# Sequence changes in a minibinder designed against endoribonuclease YbeY

The target was the endoribonuclease YbeY from Candidatus Cloacimonadota.

Target sequence: MGNSTKLRSPSAICKKPKWPCCQSWKASIGSAWTTRMSKSHMMNEPPALDIINDTDEEVQASVLIRMAEEIFAQERPGLSCFATLYLCNDEQMQSFNKQYRGNPEVTDVLAFRATHGELEPDKGNAKTFLGDIVVDINQAYRQKGTNSFQVEIQILVIHGLLHLLGYDHIKTQDKITMEQKENYYKRKMVGK

Starting 63-residue minibinder: MLKAIEKLEEFLKKPKKNGEDVSFIYALLVAKKLMKALGEFSEESEKEAFEFLMKSGWEPVNA

Predicted structure:
């Protein structure tokens, strides 16, 4: 005689899933979501870098956002661009590499460039989404050497942003160009 | 086809407004949440969602 609809509370199943529709979804995304909403209200515009921190490590979000703003302004003058930064641990990075490369290795940064309709030129006030950057904070910590952790994150974010902007290092000529761009932005803004 | 992926496909067909609507990472997180809510979450279903999203308009770049 019982109606199972009452036993399937919204917290268990999203019956009308809208992005993002569940309270546990927002908690799962973490405080970066809440911080982004607050900044958007105060600034009257969404940030250039939407940071999702799925780790216990603190980052200098305002510094990273300003870096992205400056890089986008130089590389895409006249466009309003944004990207997502996902900070994760070894387990999540190994999962991405297993799915993407077929090998559950750890790497420091991955990028997923938005294609087909998501990189179209901005024709108004709408921001152009460039894609996602994934940084493994555990690997960043192991490889930072004499850099601070925050400096190492900044370096990895510059690298990821340049990939989203179309730079690569497959051919030797392209590698030289990308390294020159990386060095330029590192000298200009890292550790500042 | 997993029910979570069908719902994700419906979500992806909607007009987009911001990064939350078009981000590969956000779409993966939504898919994971849906699979858990529907009792479909597994290593296999996570791989299936990843592959579905890769066909939907994102290009991985070696970093």
């Amino acid at each position: 005689m019982g109606n199972s609809t009452k036993l399937r509370s919204p917290s268990a199943i999203c019956k009308k899933p809208k992005w993002p529709c569940c309270q546990s979804w927002k908690a799962s995304i973490g405080s970066a979501w809440t911080t982004r909403m607050s900044k958007s209200h105060m600034m009257n515009e969404p940030p250039a870098l939407d940071i999702i921190n799925d780790t216990d490590e603190e980052v200098q979000a305002s510094v990273l956002i300003r870096m992205a703003e400056e890089i986008f302004a130089q590389e895409r003058p006249g466009l309003s661009c944004f990207a997502t930064l996902y900070l994760c641990n070894d387990e999540q990075m190994q999962s991405f590499n297993k799915q993407y490369r077929g090998n559950p290795e750890v790497t420091d940064v991955l990028a997923f460039r938005a294609t087909h309709g998501e990189l179209e030129p901005d024709k108004g006030n709408a921001k152009t989404f460039l894609g996602d950057i994934v940084v493994d904070i555990n690997q960043a910590y192991r490889q930072k050497g004499t850099n601070s952790f925050q400096v190492e994150i900044q370096i990895l974010v510059i690298h990821g942003l340049l990939h989203l902007l179309g730079y690569d290092h497959i051919k030797t000529q392209d590698k030289i160009t990308m390294e020159q761009k990386e060095n330029y932005y590192k000298r200009k803004m890292v550790g500042k | 086809m997993l029910k979570a992926i069908e719902k994700l496909e419906e979500f992806l067909k909607k007009p987009k407004k911001n990064g939350e609507d078009v981000s590969f990472i956000y779409a993966l997180l939504v898919a994971k949440k849906l699979m858990k809510a529907l009792g479909e979450f597994s290593e296999e279903s996570e791989k299936e969602a990843f592959e579905f999203l890769m066909k939907s308009g994102w290009e991985p770049v070696n970093a």

The target site comprised a helix bearing F96, Q99 and Y100, a strand running from V109 to A114, and a sheet surface around Y86 and D132. All structures and binding effects described here were predicted computationally, and none was measured in a laboratory. Each mutant was built on the best binder so far, termed the template.

## Mutant 1

Relative to the template, F24->I, I25->K and G57->A gave a far poorer predicted binder, with no reliable binding mode. Binder I25, in helix 2, had rested against target Y86, F96, D132 and V134. Burying a charge in this largely nonpolar patch was a plausible cause.

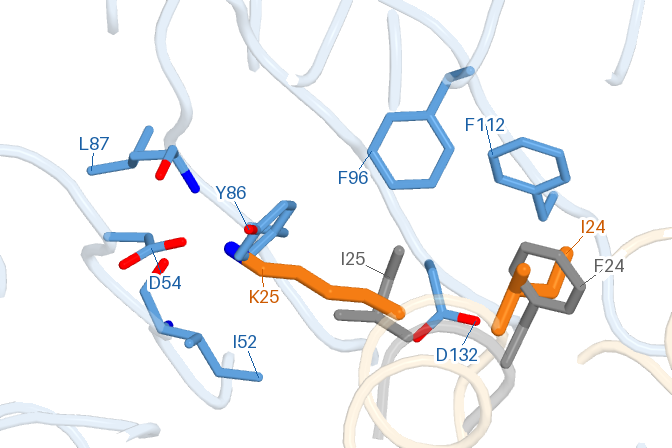
I25->K and F24->I are overlaid on the template pose, with old side chains gray, new ones orange, and target residues including Y86, F96 and F112 blue. Here and below, any dashes link polar atoms that lie close in one sampled model; only those that persist from model to model count as bonds in the text.

## Mutant 2

Applied to the template, F11->M, I25->Y and G57->H strongly disfavored predicted binding, leaving the pose uncertain. Tyrosine may have been too bulky to replace binder I25, and histidine may have strained the binder loop where G57 had hydrogen-bonded to target T115.

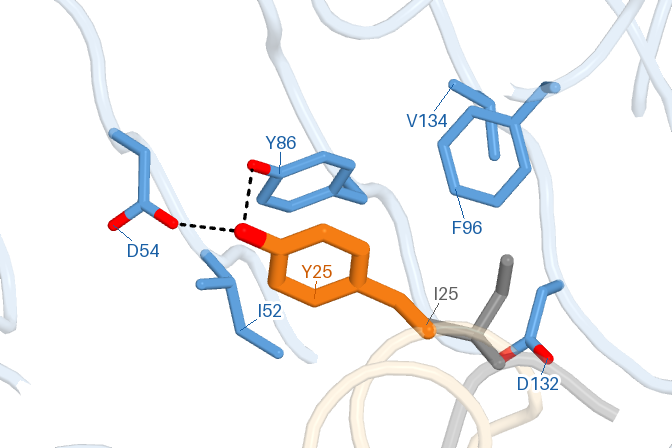
I25->Y is shown with target Y86, F96, D132 and V134.

## Mutant 3

For the E20->P, I25->R and V61->Y mutant, computed affinity declined sharply, and no dependable complex emerged. Arginine probably suited the nonpolar surroundings of binder I25 poorly. Tyrosine may also have crowded target A111, R113 and H163, which V61 had contacted from the binder's strand.

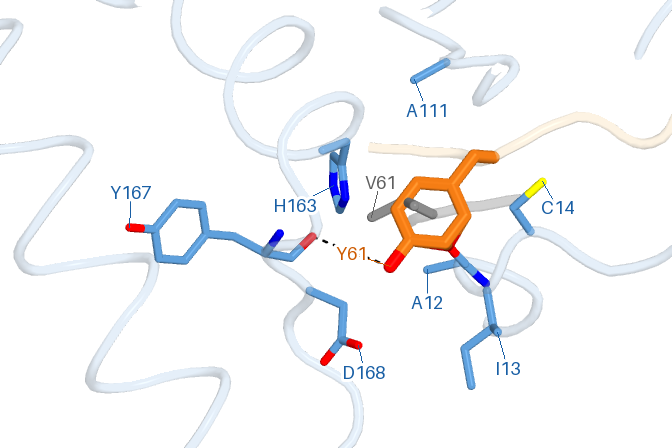
V61->Y is shown with target A111, H163 and Y167.

## Mutant 4

D21->S, P60->F and V61->I gave a predicted binder about equivalent to the template, which was retained. Binder S21 gained contact with target F129, F60 reached target L110, and I61 kept valine's partners. The pose shifted, however, and binder N62 lost hydrogen bonds to target Y100 and H163, possibly offsetting these gains.

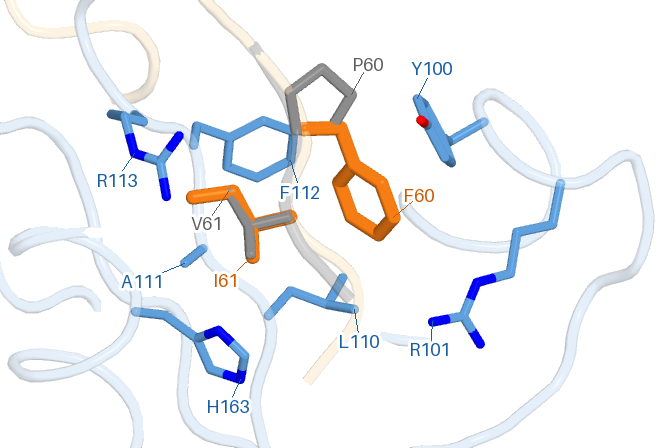
V61->I and P60->F are shown with target Y100, L110, F112 and H163.

## Mutant 5

I25->K, V61->N and A63->T strongly disfavored modelled binding, and the binder could not be placed reliably. All three put polar groups at nonpolar contacts, including that of binder A63 with target V109 and L110. Every mutant replacing I25 had lost its pose, implicating this position without isolating it.

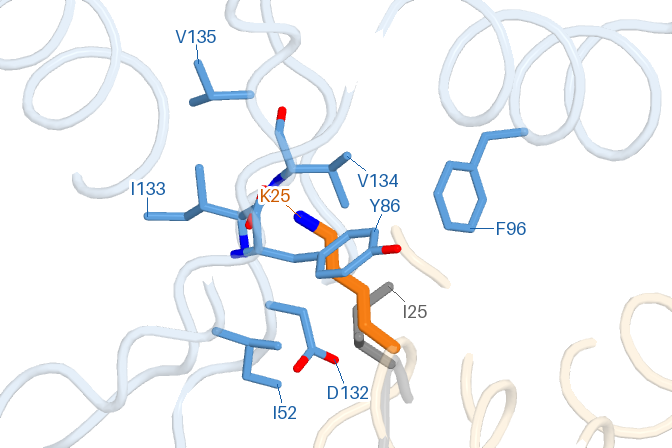
I25->K is overlaid on the template pose beside target Y86, F96 and V134.

## Mutant 6

With D21->S, Y26->N and W58->Y, predicted affinity improved, and this mutant became the template. In helix 2, binder Y26 had contacted target W33, D50 and I52, whereas the smaller N26 met target R36 in a shifted pose. Binder S21 gained target F82 and F129, and Y58 gained target L119. Smaller side chains may have let the binder settle more favorably.

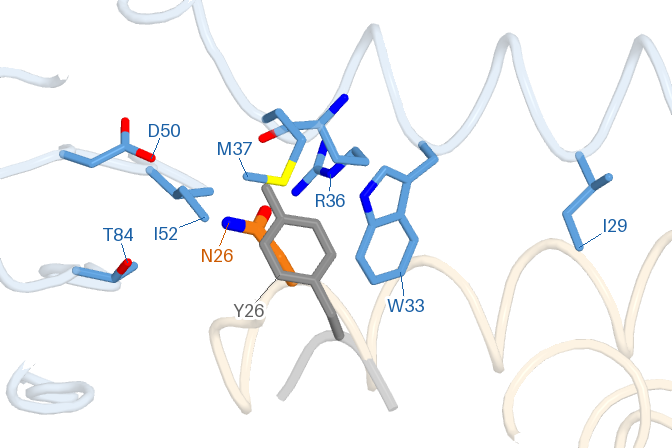
Y26->N is shown with target W33, R36, D50 and I52.

## Mutant 7

Relative to the template, V22->L, L28->A and G57->Q produced a poorer predicted binder. Shortening binder L28 removed its contact with target F96, a likely cost in hydrophobic packing. Binder position 22 remained marginal to the interface, and Q57 preserved the backbone bonds to target T115.

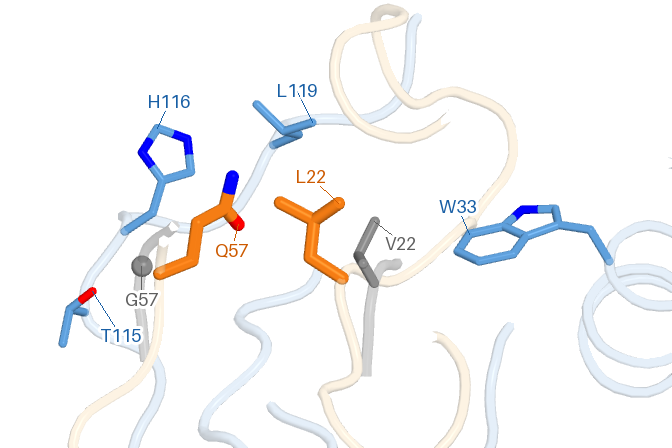
G57->Q and V22->L are shown with target T115, H116 and L119.

## Mutant 8

Applied together, E20->M, F24->I and M54->Q disfavored predicted binding. Binder I24 still contacted target F112, but the polar Q54 in helix 3 left that ring for target Y100. The pose shifted, and binder S21 lost target F82 and F129. These losses perhaps outweighed new contacts, such as binder M20 with target M42.

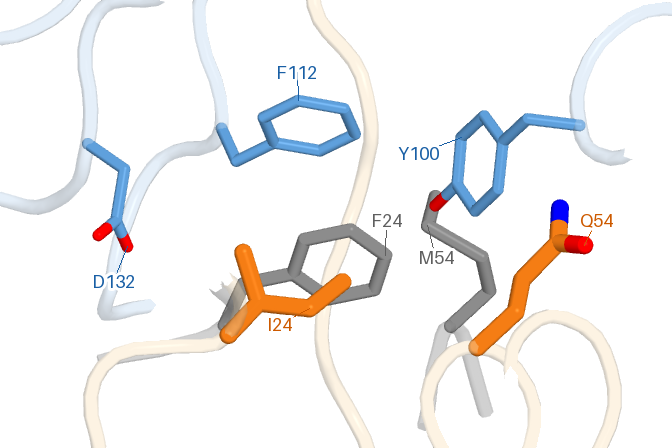
F24->I and M54->Q are shown with target Y100, F112 and D132.

## Mutant 9

For the L29->K, P60->F and V61->I mutant, computed affinity improved, and all three mutations were carried forward. In a shifted pose, binder position 29 traded contact with target R36 for a salt bridge to target D54, while F60 added target L110. The two strand mutations had brought no net gain in mutant 4, which pointed toward K29, although the backgrounds differed.

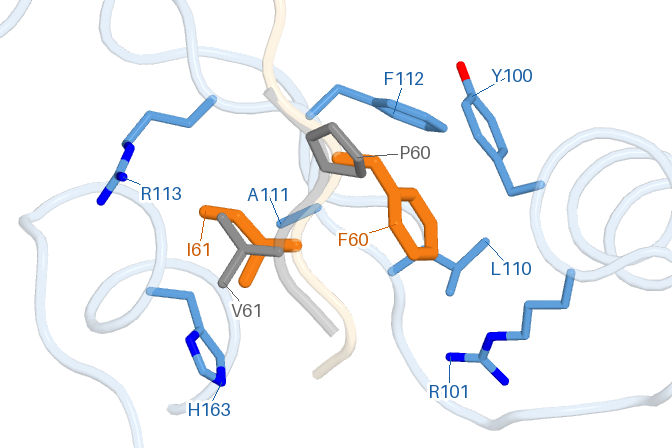
V61->I and P60->F are shown with target L110, A111, F112 and R113.

## Mutant 10

N18->R, F50->Y and Y58->A made a poorer predicted binder than the template. Binder R18 formed a salt bridge with target D122, and Y50 kept phenylalanine's packing against target F96, Q99 and Y100 while hydrogen-bonding to target S95. The pose shifted and binder A63 lost target H163, but the contacts did not clearly explain the decline.

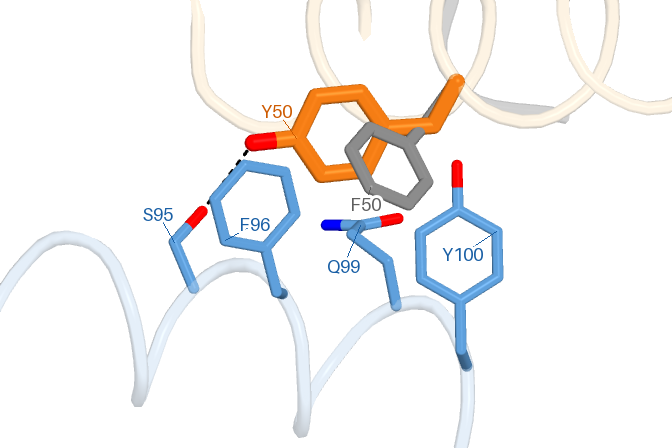
F50->Y is shown with target S95, F96, Q99 and Y100, with the template overlaid on the new pose.

## Mutant 11

Applied to the template, L28->Y, V30->K and N62->P favored predicted binding and were adopted. Binder Y28 retained leucine's contact with target F96 and added a hydrogen bond to target Q99, plausibly suiting this mixed aromatic and polar surface. Binder P62 lay against target R101 in place of a hydrogen bond and may have stiffened the terminus. Binder K30 made no persistent contact.

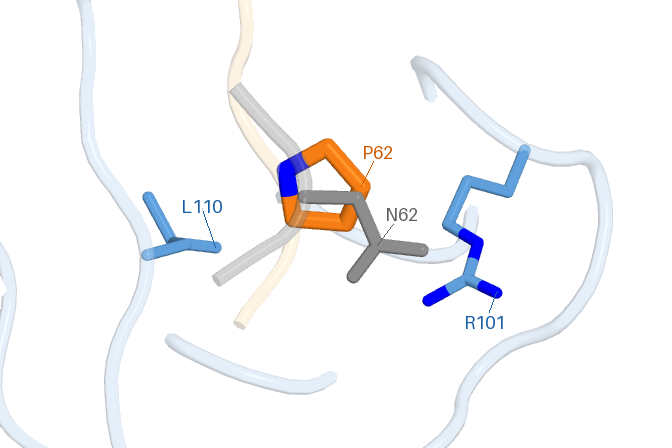
N62->P is shown with target R101 and L110.

## Mutant 12

With F24->L, Y28->R and I61->R, modelled affinity declined steeply, although all three positions kept their partners. Binder R61 gained a salt bridge to target D168 but placed its positive charge near target R113, which lost its salt bridge to binder E59. Repulsion may have contributed, as may the removal of two aromatic rings from helix 2.

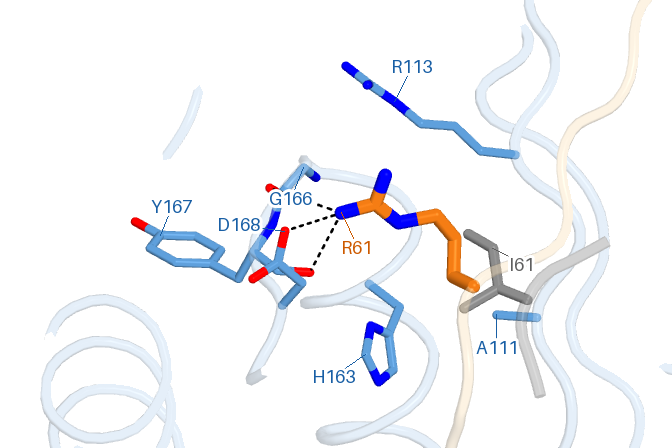
I61->R is shown with target R113, H163 and D168.

## Mutant 13

P15->S, K16->F and E46->K yielded a better predicted binder, which became the template. In helix 1, binder K16 had made no lasting contact, whereas F16 lay against target H116, possibly a favorable pairing of rings. Binder S15 and K46 had little or no target contact. Elsewhere, binder K32 gained a hydrogen bond to target Q92, while binder E43 lost its salt bridge to target K98.

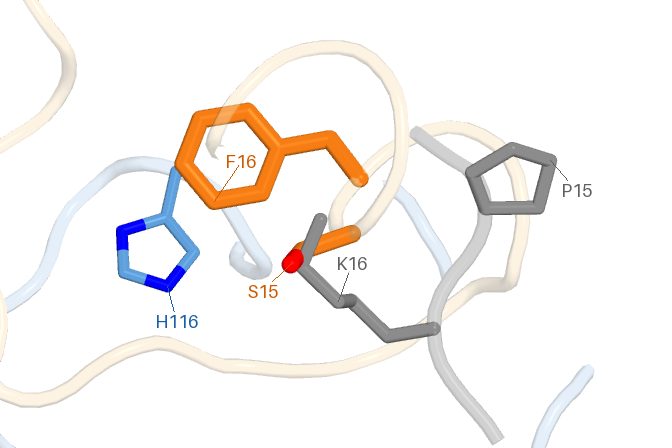
K16->F and P15->S are shown with target H116, with the earlier binder overlaid on the new pose.

## Mutant 14

F11->E, A37->E and K47->R were predicted to be roughly binding-neutral and were not kept. In a shifted pose, binder E11 and its helix 1 neighbors reached target W33, while binder M54 lost target Y100, perhaps an even exchange. Binder E37 and R47 remained largely out of contact.

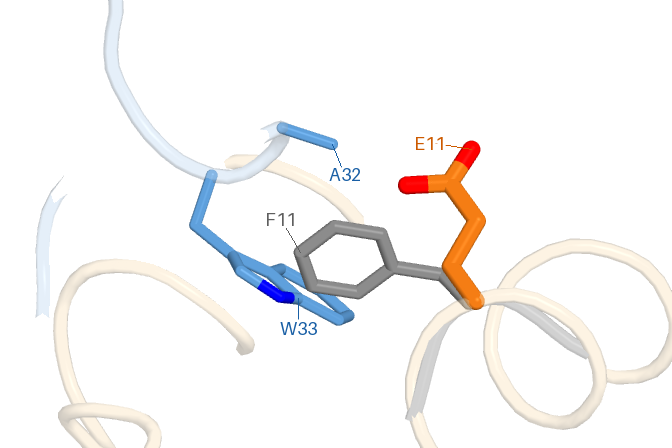
F11->E is shown with target A32 and W33, with the template overlaid on the new pose.

## Mutant 15

For the V22->D, Y58->K and A63->L mutant, predicted affinity declined sharply, and no trustworthy pose remained. Binder V22 and Y58 had both engaged target H116, while the backbone of A63 had bonded to target V109 and H169. New charges near the target loop or crowding at the binder's terminus could have been responsible.

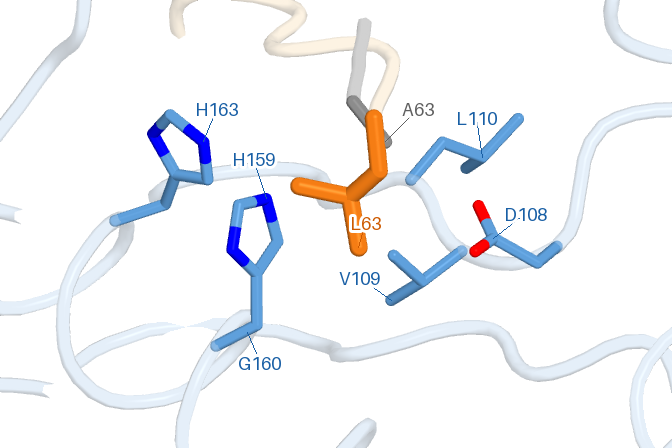
A63->L is overlaid on the template pose beside target V109, L110 and H163.

## Final design and target preferences

Mutant 13 was the best design overall, combining the mutations of mutants 6, 9, 11 and 13. It was predicted to bind far better than the starting design, with a confidently modelled interface.

Final sequence: MLKAIEKLEEFLKKSFKNGESVSFINAYKKAKKLMKALGEFSEESKKEAFEFLMKSGYEFIPA

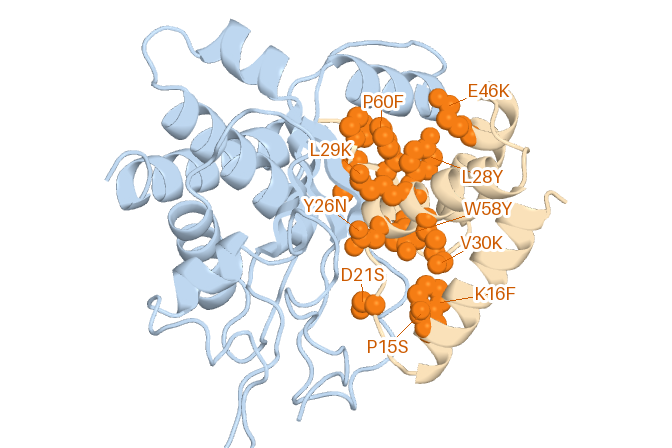
The final complex is shown with the target pale blue, the binder pale orange, and side chains differing from the start as orange spheres.

The predictions favored a hydrophobic center, with binder F24, I25, Y28, F50 and M54 covering target Y86, F96, Y100 and F112. Beside it, the backbones of binder G57, E59, I61 and A63 paired with the target strand and adjoining loop, and binder F60 extended the nonpolar packing. At the rim, the better designs matched binder Y28 with target Q99, binder K29 with the acidic target D54, and binder F16 with the ring of target H116.

Because mutations were always tested in groups, individual preferences remained inferences. The predictions favored keeping isoleucine at binder position 25, phenylalanine at 24 and 50, glycine at 57, a branched aliphatic residue at 61 and alanine at 63. They argued against charged or bulky aromatic residues at 25 and 61, and against shortening residue 28 to alanine.